# Shaping an antibody interface for ribosomal protein bS16

How can an antibody grip a surface where greasy side chains lie among charges of both signs? That is the problem posed by this site on small ribosomal subunit protein bS16, which spans strands, loops and a helix. All structures and outcomes here are computed predictions, not laboratory measurements.

Target: MAVKIRLKRMGAKKSPFYRIVVADSRSPRDGRFIETVGTYNPVAKPAEVKIDEELALKWLQTGAKPSDTVRNLFSSQGIMEKFHNAKQGK

Starting antibody Fv: VH: QVQLEQSGAEVKKPGSSVKVSCKASGPFPHFQRISWVRQAPGQGLEWMGRINIFVVVTNYAQKFQGRVTFTADKSTATSYMELRSLKSEDTAVYYCARHNTGSDGWAFDVWGLGTTVTVSS VL: DIVMTQSPLSLPVIPGEPASISCRSSQSLLESMFDFEFDWYLQKPGQSPQLLIYLISQRFSGVPDRFSGSGSGTDFTLTISRVEAEDVGVYYCLQTYLFSSDTFGGGTKLEIK

Structure prediction before any mutation:
């Protein structure tokens, strides 16, 4: 419950390029993230999404909560379906 | 800050295996992502692979696939590297290093002191 | 597999003079810094490696500003504006890939003449 999966903007300038990161939501302001599980480039043609599926699934299985945007990205890659099927298969 | 403590030097015979430990201490020790890097005498650095301690996900360099196994003990924040079927060319210093968990980059910002493994017949 | 080729292999320098070390990738690193990273490490005699430069050009905490990094595509350079005696050791470039393998360059030994 204390772990979130969210987008992190990259670079010194405002940029639409992102890393998909796992962070402890109880960490202090500007706290360190725990892990990077993927990248998202929305301005690529077509939009580029790269996710380490095994790592993402393992974090979801720990109860990590993806943001709405990350959840949509995981769904587009079939990860949410695999996660839900694994829960049903026990 | 984060520190990485490695197990002591080992002398092994060809054909045997070795298991080197790497214990993380400092803030958030159970969330560390650890790479293993070796260095044969007089040679450069060679990346062997990495493990995330908390979720136990591994990536192995192709050269070592099938011969190396990384494991972790979350309760002690310790990762292990086991190398099997040892040969004389596996004589090296074996380092663990953590990946940066800050806002930028994946660089190896903390290194263990290294564990010397000598394989001799 | 990506190969990282460093030059020179050995670099003798007089203290106070500049030094430059090259690293060349067998594949272009034109992608953003988001899934590939490029770093420089120094291994001083008898010590573990230490991080100098990450993300091509960012100095790690505590690294003197005489160290700088640059490059893009296949060609990357570490520059030391004025070499000091404490800078001796072997320098390694590293390509880090988020989803697969990391690859070190072969190393460049910096020595005092």
């Amino acid at each position: 419950m204390a772990v979130k999966i969210r987008l992190k903007r990259m670079g010194a300038k405002k940029s639409p390029f992102y890393r998909i990161v796992v962070a402890d939501s109880r960490s202090p302001r500007d706290g360190r993230f725990i892990e990077t599980v993927g990248t998202y480039n929305p301005v690529a043609k077509p939009a580029e999404v790269k996710i380490d599926e095994e790592l993402a699934l393992k974090w979801l299985q720990t109860g990590a909560k993806p943001s709405d945007t990350v959840r949509n990205l995981f769904s587009s890659q079939g990860i949410m379906e695999k996660f839900h099927n694994a829960k049903q298969g026990k | 800050q984060v520190q990485l403590e490695q197990s002591g030097a080992e002398v092994k015979k060809p054909g045997s295996s070795v298991k080197v430990s790497c214990k993380a201490s400092g803030p958030f020790p159970h969330f560390q992502r650890i790479s293993w890097v070796r260095q044969a005498p007089g040679q450069g650095l060679e990346w062997m692979g990495r493990i995330n301690i908390f979720v136990v996900v591994t990536n192995y360099a192709q050269k070592f696939q099938g011969r190396v196994t990384f494991t972790a003990d979350k309760s002690t924040a310790t990762s292990y590297m086991e190398l099997r079927s040892l040969k004389s060319e596996d004589t090296a210093v074996y380092y663990c290093a953590r990946h940066n968990t800050g806002s930028d980059g994946w660089a190896f910002d903390v290194w263990g002191l290294g564990t010397t493994v000598t394989v001799s017949s | 597999d990506i190969v990282m080729t460093q030059s020179p292999l050995s670099l003798p320098v007089i203290p106070g003079e500049p030094a430059s070390i090259s690293c060349r990738s067998s594949q272009s690193l034109l992608e953003s810094m988001f899934d590939f990273e490029f770093d420089w490490y120094l291994q001083k005699p008898g010590q573990s490696p230490q991080l100098l430069i990450y993300l091509i050009s960012q100095r790690f905490s505590g690294v003197p500003d005489r160290f700088s990094g640059s490059g893009s595509g296949t060609d990357f350079t570490l520059t030391i504006s004025r070499v000091e005696a404490e800078d001796v050791g072997v320098y390694y470039c590293l390509q880090t890939y988020l989803f697969s393998s990391d690859t070190f360059g072969g190393g460049t030994k910096l020595e005092i003449k």

Numbering is sequential along each chain. Antibody residues are marked heavy or light; all others belong to the target. Each design is compared with the template, the best design so far.

## Design 1

Heavy Phe54 rests on Trp59 and Thr62, and heavy Ser103 hydrogen-bonds to Lys8. Light Asp35 pairs with Lys50, while light Phe99 covers Gly38 and Lys50–Asp52. What follows from heavy Phe54Arg/Ser103Thr with light Asp35Ser/Phe99His?

Result: The predicted effect is negative, and the starting template stays. No reliable pose emerges to explain why.

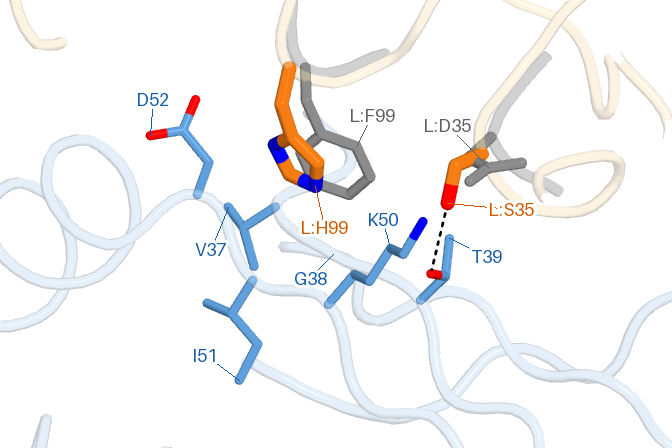
Light Asp35Ser/Phe99His near target Lys50 and Asp52, with old side chains gray, new ones orange and target residues blue. In every panel, a dashed line is a polar contact in that particular model; a bond that most other predictions lack is treated as absent in the text.

## Design 2

In CDR-H3, heavy Thr101 grazes Arg32–Ile34, heavy Gly105 grazes Arg19, and heavy Trp106 leans on Arg19. Light Phe34 contacts Met10, Phe17, Arg19 and Thr39. What do heavy Thr101Tyr/Gly105Trp/Trp106His and light Phe34Ile do?

Result: The modelled interface improves, and this becomes the template. In a shifted pose, heavy Tyr101 lies across Arg32–Ile34, and heavy His106 meets Phe33 and hydrogen-bonds to its backbone. Light Ile34 keeps Met10 and Phe17; heavy Trp105 makes no lasting contact. Closer fit around Phe33 plausibly helps, although no replacement is tested alone.

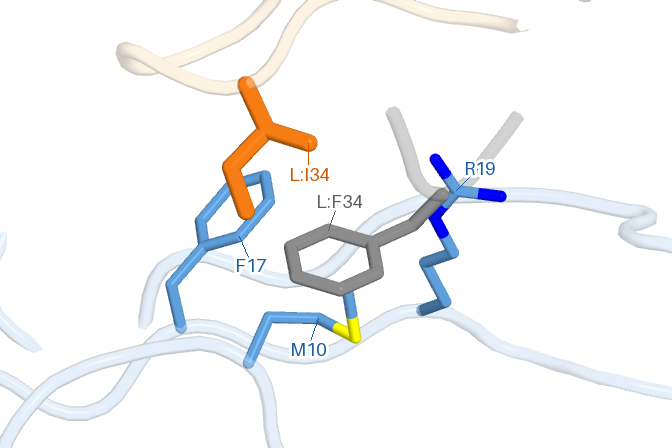
Light Phe34Ile near target Met10, Phe17 and Arg19, with the old binder overlaid on the new pose.

## Design 3

Heavy Arg33 forms a salt bridge with Glu35 and hydrogen-bonds to the Ile34 backbone; heavy Tyr101 covers Arg32–Ile34. How does heavy Arg33His/Tyr101Trp fare?

Result: It underperforms in silico. Tryptophan covers the same residues, but histidine, usually neutral, trades the salt bridge for a hydrogen bond. Lost backbone bonds to Ile34 and Phe33 may also matter.

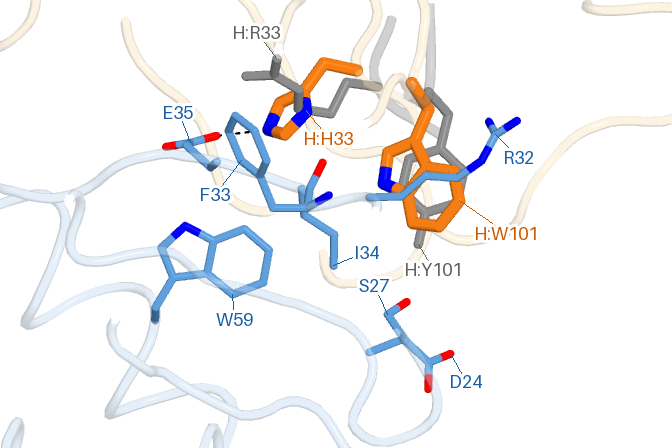
Heavy Arg33His/Tyr101Trp beside target Arg32 through Glu35.

## Design 4

Heavy Asn52, in CDR-H2, brushes Ile34 and Trp59, while light Ser101, in CDR-L3, has no steady partner. What comes of heavy Asn52Ser with light Ser101Pro?

Result: The pair is predicted to boost binding and joins the template. Heavy Ser52 settles against Trp59, heavy Val55 reaches Thr62, and light Phe36 meets Arg19. The smaller serine may fit better, or the proline, itself without a steady contact, may stiffen its loop.

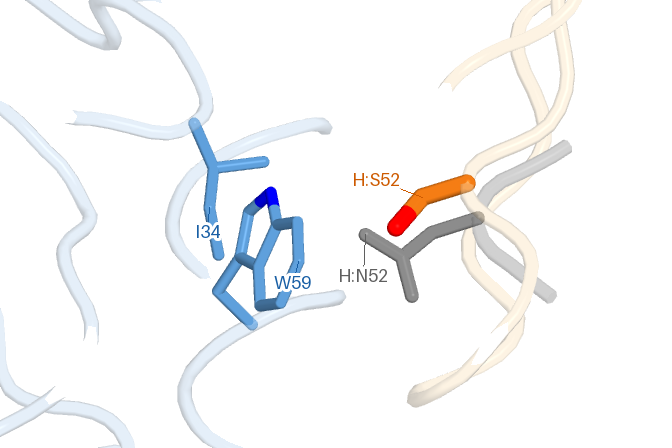
Heavy Asn52Ser beside target Ile34 and Trp59.

## Design 5

Heavy Phe31, in CDR-H1, contacts Met1, Val3, Asp24 and Ile34, and heavy Tyr101 covers Arg32–Ile34. Light Met33 skims Ser15; light Tyr97 lacks a stable contact. What about heavy Phe31Tyr/Tyr101Val with light Met33Gly/Tyr97Asn?

Result: The modelled interface deteriorates. The pose shifts and heavy Tyr31 hydrogen-bonds to Asp24, but heavy Val101 scarcely reaches Phe33 and Ile34, suggesting that valine is too short.

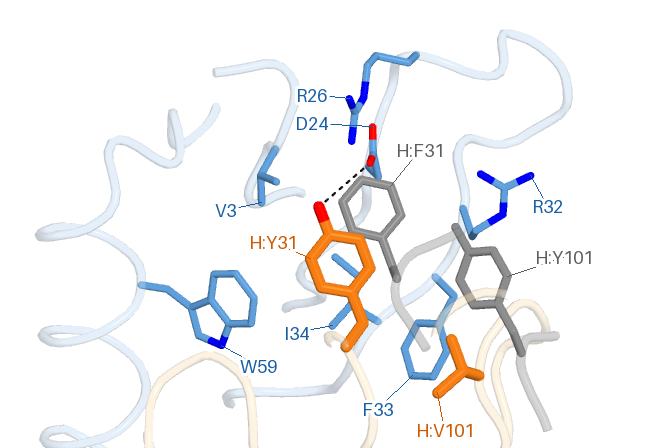
Heavy Phe31Tyr/Tyr101Val among target Asp24, Phe33, Ile34 and Trp59.

## Design 6

Heavy Tyr101 rests on Arg32–Ile34, whereas light Asp35 now has no steady partner. How does heavy Tyr101Val perform with light Asp35Tyr?

Result: The predicted effect is strongly negative. Light Tyr35 gains Phe17, Arg19 and Thr39, but heavy Val101 disengages, and CDR-H3 loses backbone bonds to Phe33 and Lys8. The new packing apparently cannot compensate.

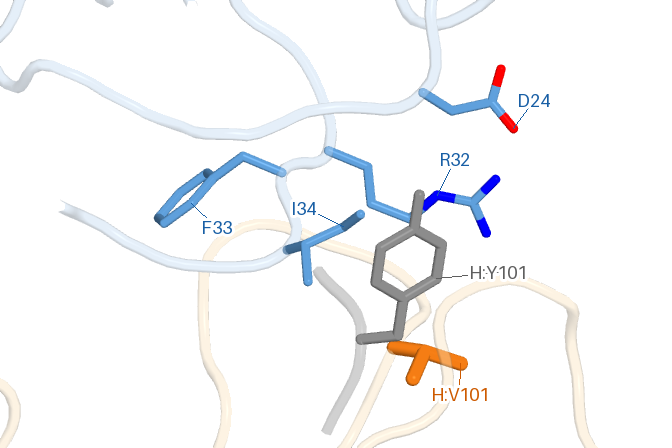
Heavy Tyr101Val near target Arg32, Phe33 and Ile34.

## Design 7

Heavy Phe54 now lacks a stable contact, heavy Tyr101 covers Arg32–Ile34, and heavy Asp104 grazes Lys8 and Phe33. Light Ile34 touches Met10 and Phe17. What happens with heavy Phe54Arg/Tyr101Arg/Asp104Leu and light Ile34Met?

Result: The combination is predicted to diminish binding. In a shifted pose, heavy Arg54 meets Trp59 and light Met34 makes a backbone bond to Arg19. However, heavy Arg101 only brushes Phe33, and heavy Arg33 releases Ile34, losses that probably outweigh those gains.

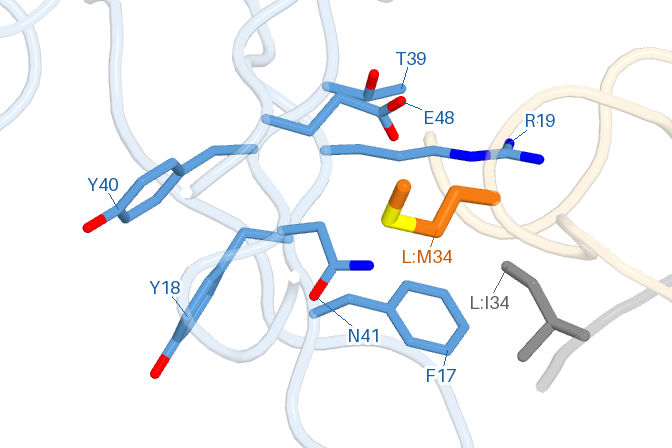
Light Ile34Met near target Phe17 and Arg19, with the old binder overlaid on the new pose.

## Design 8

Heavy Phe31 contacts Met1, Val3, Asp24 and Ile34; heavy Thr58 and heavy Gly102 make backbone bonds to Lys58 and Phe33, respectively. Light Ser32 touches Phe17 and hydrogen-bonds to Asn41. What do heavy Phe31Gln/Thr58Asp/Gly102Asn and light Ser32Glu bring?

Result: The modelled interface deteriorates sharply, despite a salt bridge from heavy Asp58 to Lys58. Heavy Gln31 keeps only Ile34, heavy Asn102 loses the Phe33 bond, and light Glu32 disengages. These losses likely add up.

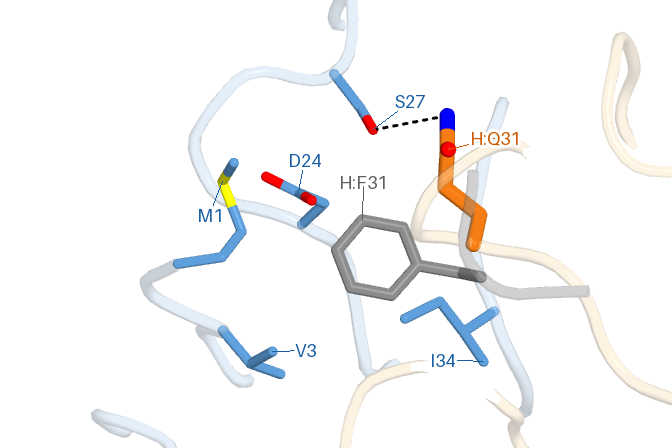
Heavy Phe31Gln among target Met1, Val3, Asp24 and Ile34.

## Design 9

Heavy Phe31 sits against Met1, Val3, Asp24 and Ile34, and light Phe99 against Lys50–Asp52. How does heavy Phe31Tyr with light Phe99Leu compare?

Result: In silico, it underperforms. Heavy Tyr31 gains Trp59 and a hydrogen bond to Arg26 but leaves Met1 and Val3, while light Leu99 loses Ile51. Phenylalanine may suit either nonpolar patch better.

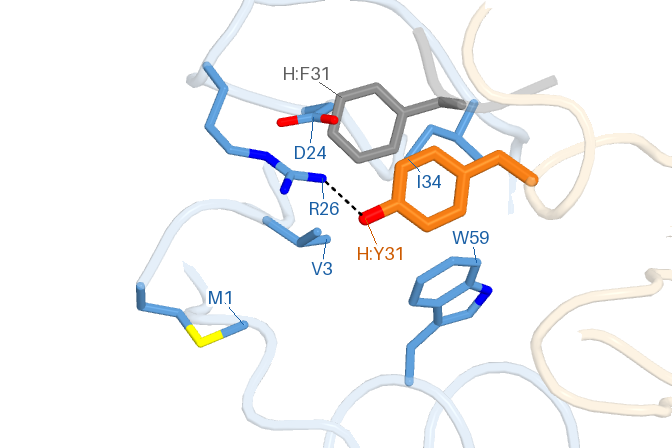
Heavy Phe31Tyr near target Met1, Val3, Arg26 and Trp59.

## Design 10

Heavy Phe31 covers the Met1 patch, heavy Ser52 meets Trp59, and heavy Asp104 skims Lys8 and Phe33. Light Phe99 spans Lys50–Asp52. What follows from heavy Phe31Thr/Ser52Ala/Asp104Tyr with light Phe99Met?

Result: The predicted effect is negative. Heavy Ala52 and heavy Tyr104 keep their predecessors' contacts, but heavy Thr31 retains only Ile34 and light Met99 misses Ile51. Removing the two rings is a likely cause.

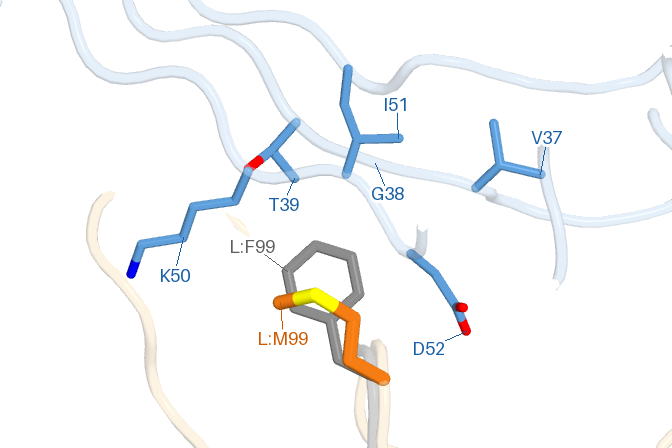
Light Phe99Met beside target Lys50, Ile51 and Asp52.

## Design 11

Heavy Tyr101 spans Arg32–Ile34, and light Met33 just reaches Ser15. What does heavy Tyr101Met with light Met33Thr do?

Result: Predicted binding diminishes. Heavy Met101 holds only Ile34, and heavy Gly102 loses its Phe33 bond. A flexible hydrophobic chain seems a poor substitute for a flat ring.

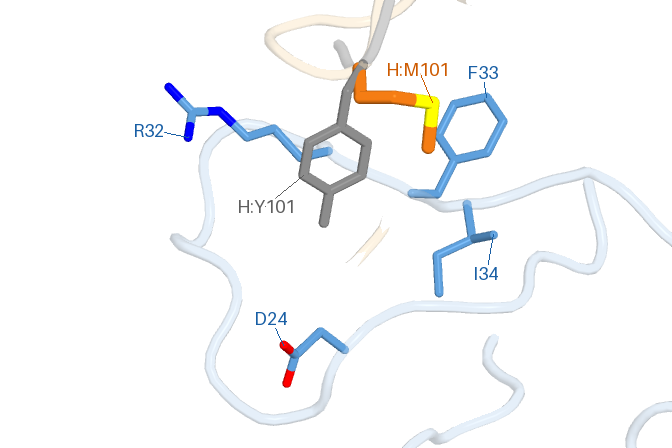
Heavy Tyr101Met beside target Arg32, Phe33 and Ile34.

## Design 12

Heavy Tyr101 covers Arg32–Ile34. Light Glu31 touches Phe17 and pairs with Lys50, close to the like-charged Glu48. What about heavy Tyr101Ser with light Glu31Lys?

Result: This design underperforms by a wide margin in silico. Neither new residue holds a contact. Serine is probably too small, and the charge reversal may turn attraction to Lys50 into repulsion.

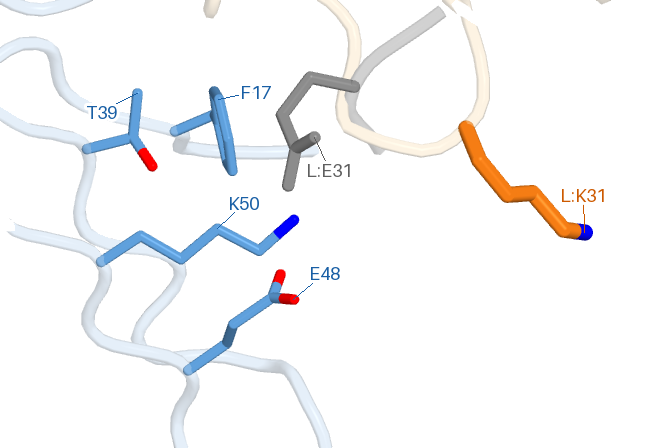
Light Glu31Lys near target Phe17, Glu48 and Lys50.

## Design 13

Heavy Tyr101 covers Arg32–Ile34, while heavy Gly102 and heavy Ser103 make backbone bonds to Phe33 and Lys8. Light Ser32 contacts Phe17 and Asn41. How do heavy Tyr101Lys/Gly102Ala/Ser103Arg and light Ser32Gly fare?

Result: The modelled interface deteriorates. Heavy Lys101 makes a backbone bond to Arg32, and heavy Arg103 lies against Gly31 and Arg32, but the Phe33 and Lys8 bonds vanish. The loop may need its small residues to approach closely.

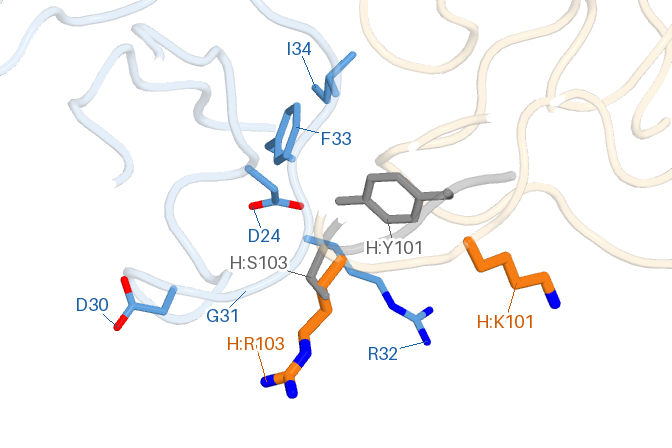
Heavy Tyr101Lys/Ser103Arg beside target Gly31, Arg32 and Phe33.

## Design 14

Heavy Arg33 holds Ile34 and Glu35, and heavy Gly102 bonds to Phe33. Light Ser32 meets Phe17 and Asn41; light Phe99 covers Lys50–Asp52. What comes of heavy Arg33Asn/Gly102Asp with light Ser32Lys/Phe99Asp?

Result: The replacements are predicted to diminish binding greatly. Removing a salt bridge and a ring could contribute, but the pose is too uncertain to tell.

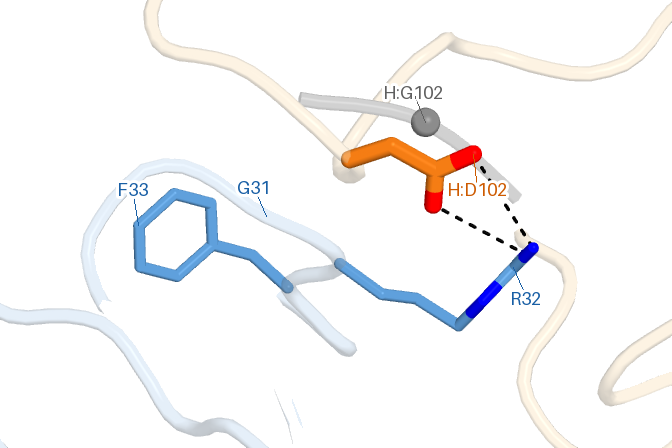
Heavy Gly102Asp near target Gly31, Arg32 and Phe33.

## Design 15

Heavy Ser52 touches Trp59, heavy Tyr101 covers Arg32–Ile34, and heavy Asp104 brushes Lys8 and Phe33. Light Phe36 rests on Arg19 and Thr39. What happens with heavy Ser52Tyr/Tyr101Glu/Asp104Ser and light Phe36Ile?

Result: A large negative effect is predicted. Without a dependable pose, crowding at Trp59 and lost aromatic packing remain guesses.

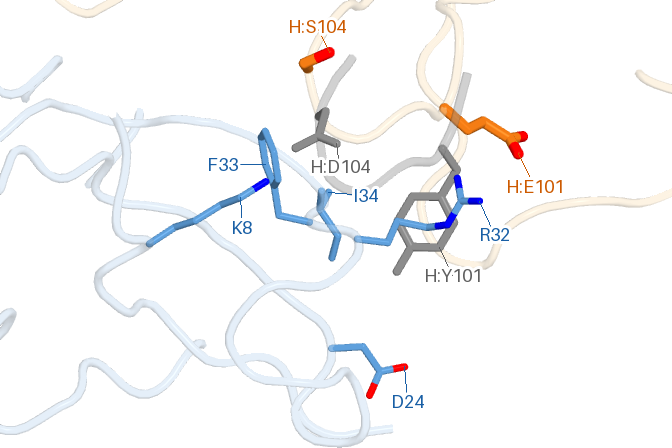
Heavy Tyr101Glu/Asp104Ser near target Lys8, Arg32 and Phe33.

## Design 16

Heavy Phe31 covers the Met1 patch, while heavy Ser103 touches Gly31 and bonds to Lys8. How does heavy Phe31Gly/Ser103Glu compare?

Result: It underperforms the template in silico. The pose shifts, both new residues merely graze the target, and heavy Arg33 releases Ile34. The original residues may help hold the heavy chain in place.

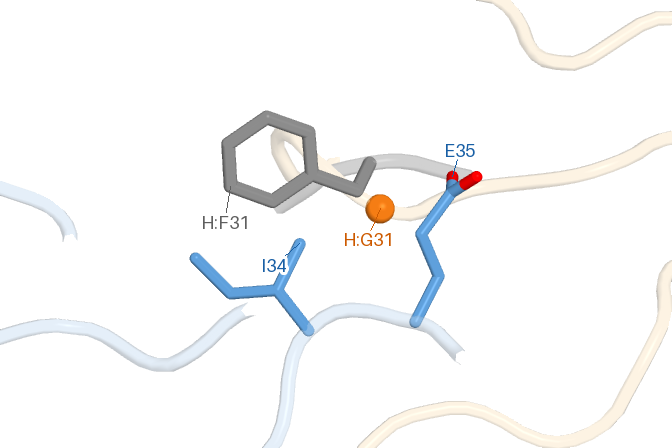
Heavy Phe31Gly near target Ile34 and Glu35, with the old binder overlaid on the new pose.

## What the target wants

Design 4 is the best overall, carrying heavy Asn52Ser/Thr101Tyr/Gly105Trp/Trp106His and light Phe34Ile/Ser101Pro. It far outperforms the start in silico, and its interface is predicted with moderate confidence.

Final sequence: VH: QVQLEQSGAEVKKPGSSVKVSCKASGPFPHFQRISWVRQAPGQGLEWMGRISIFVVVTNYAQKFQGRVTFTADKSTATSYMELRSLKSEDTAVYYCARHNYGSDWHAFDVWGLGTTVTVSS VL: DIVMTQSPLSLPVIPGEPASISCRSSQSLLESMIDFEFDWYLQKPGQSPQLLIYLISQRFSGVPDRFSGSGSGTDFTLTISRVEAEDVGVYYCLQTYLFSPDTFGGGTKLEIK

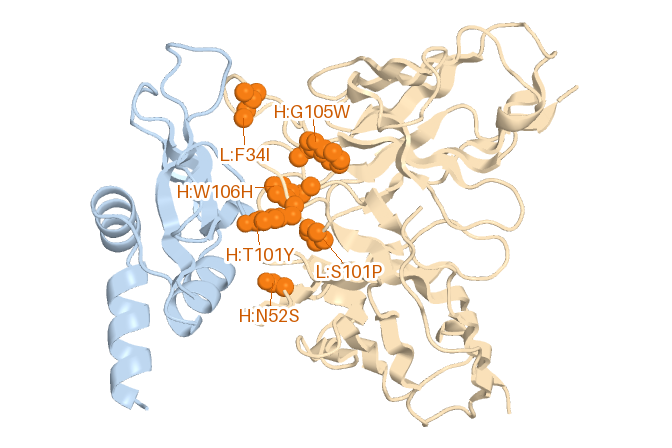
The final complex, with target pale blue, binder pale orange and side chains that differ from the start as orange spheres.

The predictions favor a close fit along target Arg32–Glu35: a tyrosine ring at heavy 101, glycine at heavy 102, hydrogen-bonding histidine at heavy 106, and arginine at heavy 33 for the salt bridge. Nearby, they favor phenylalanine at heavy 31 against Met1 and Val3, and small serines at heavy 52 and 103, facing Trp59 and Lys8.

The favored light chain offers an acid at light 31 for Lys50, serine at light 32 for Asn41, a hydrophobic residue at light 34 for Met10 and Phe17, and phenylalanines at light 36 and 99 for Arg19 and Ile51.

Because replacements always come in groups, these preferences are inferences. The predictions argue against removing the rings at heavy 31, heavy 101 or light 99, enlarging heavy Gly102, reversing the charge facing Lys50, or trading the backbone bonds around Phe33 for contacts elsewhere.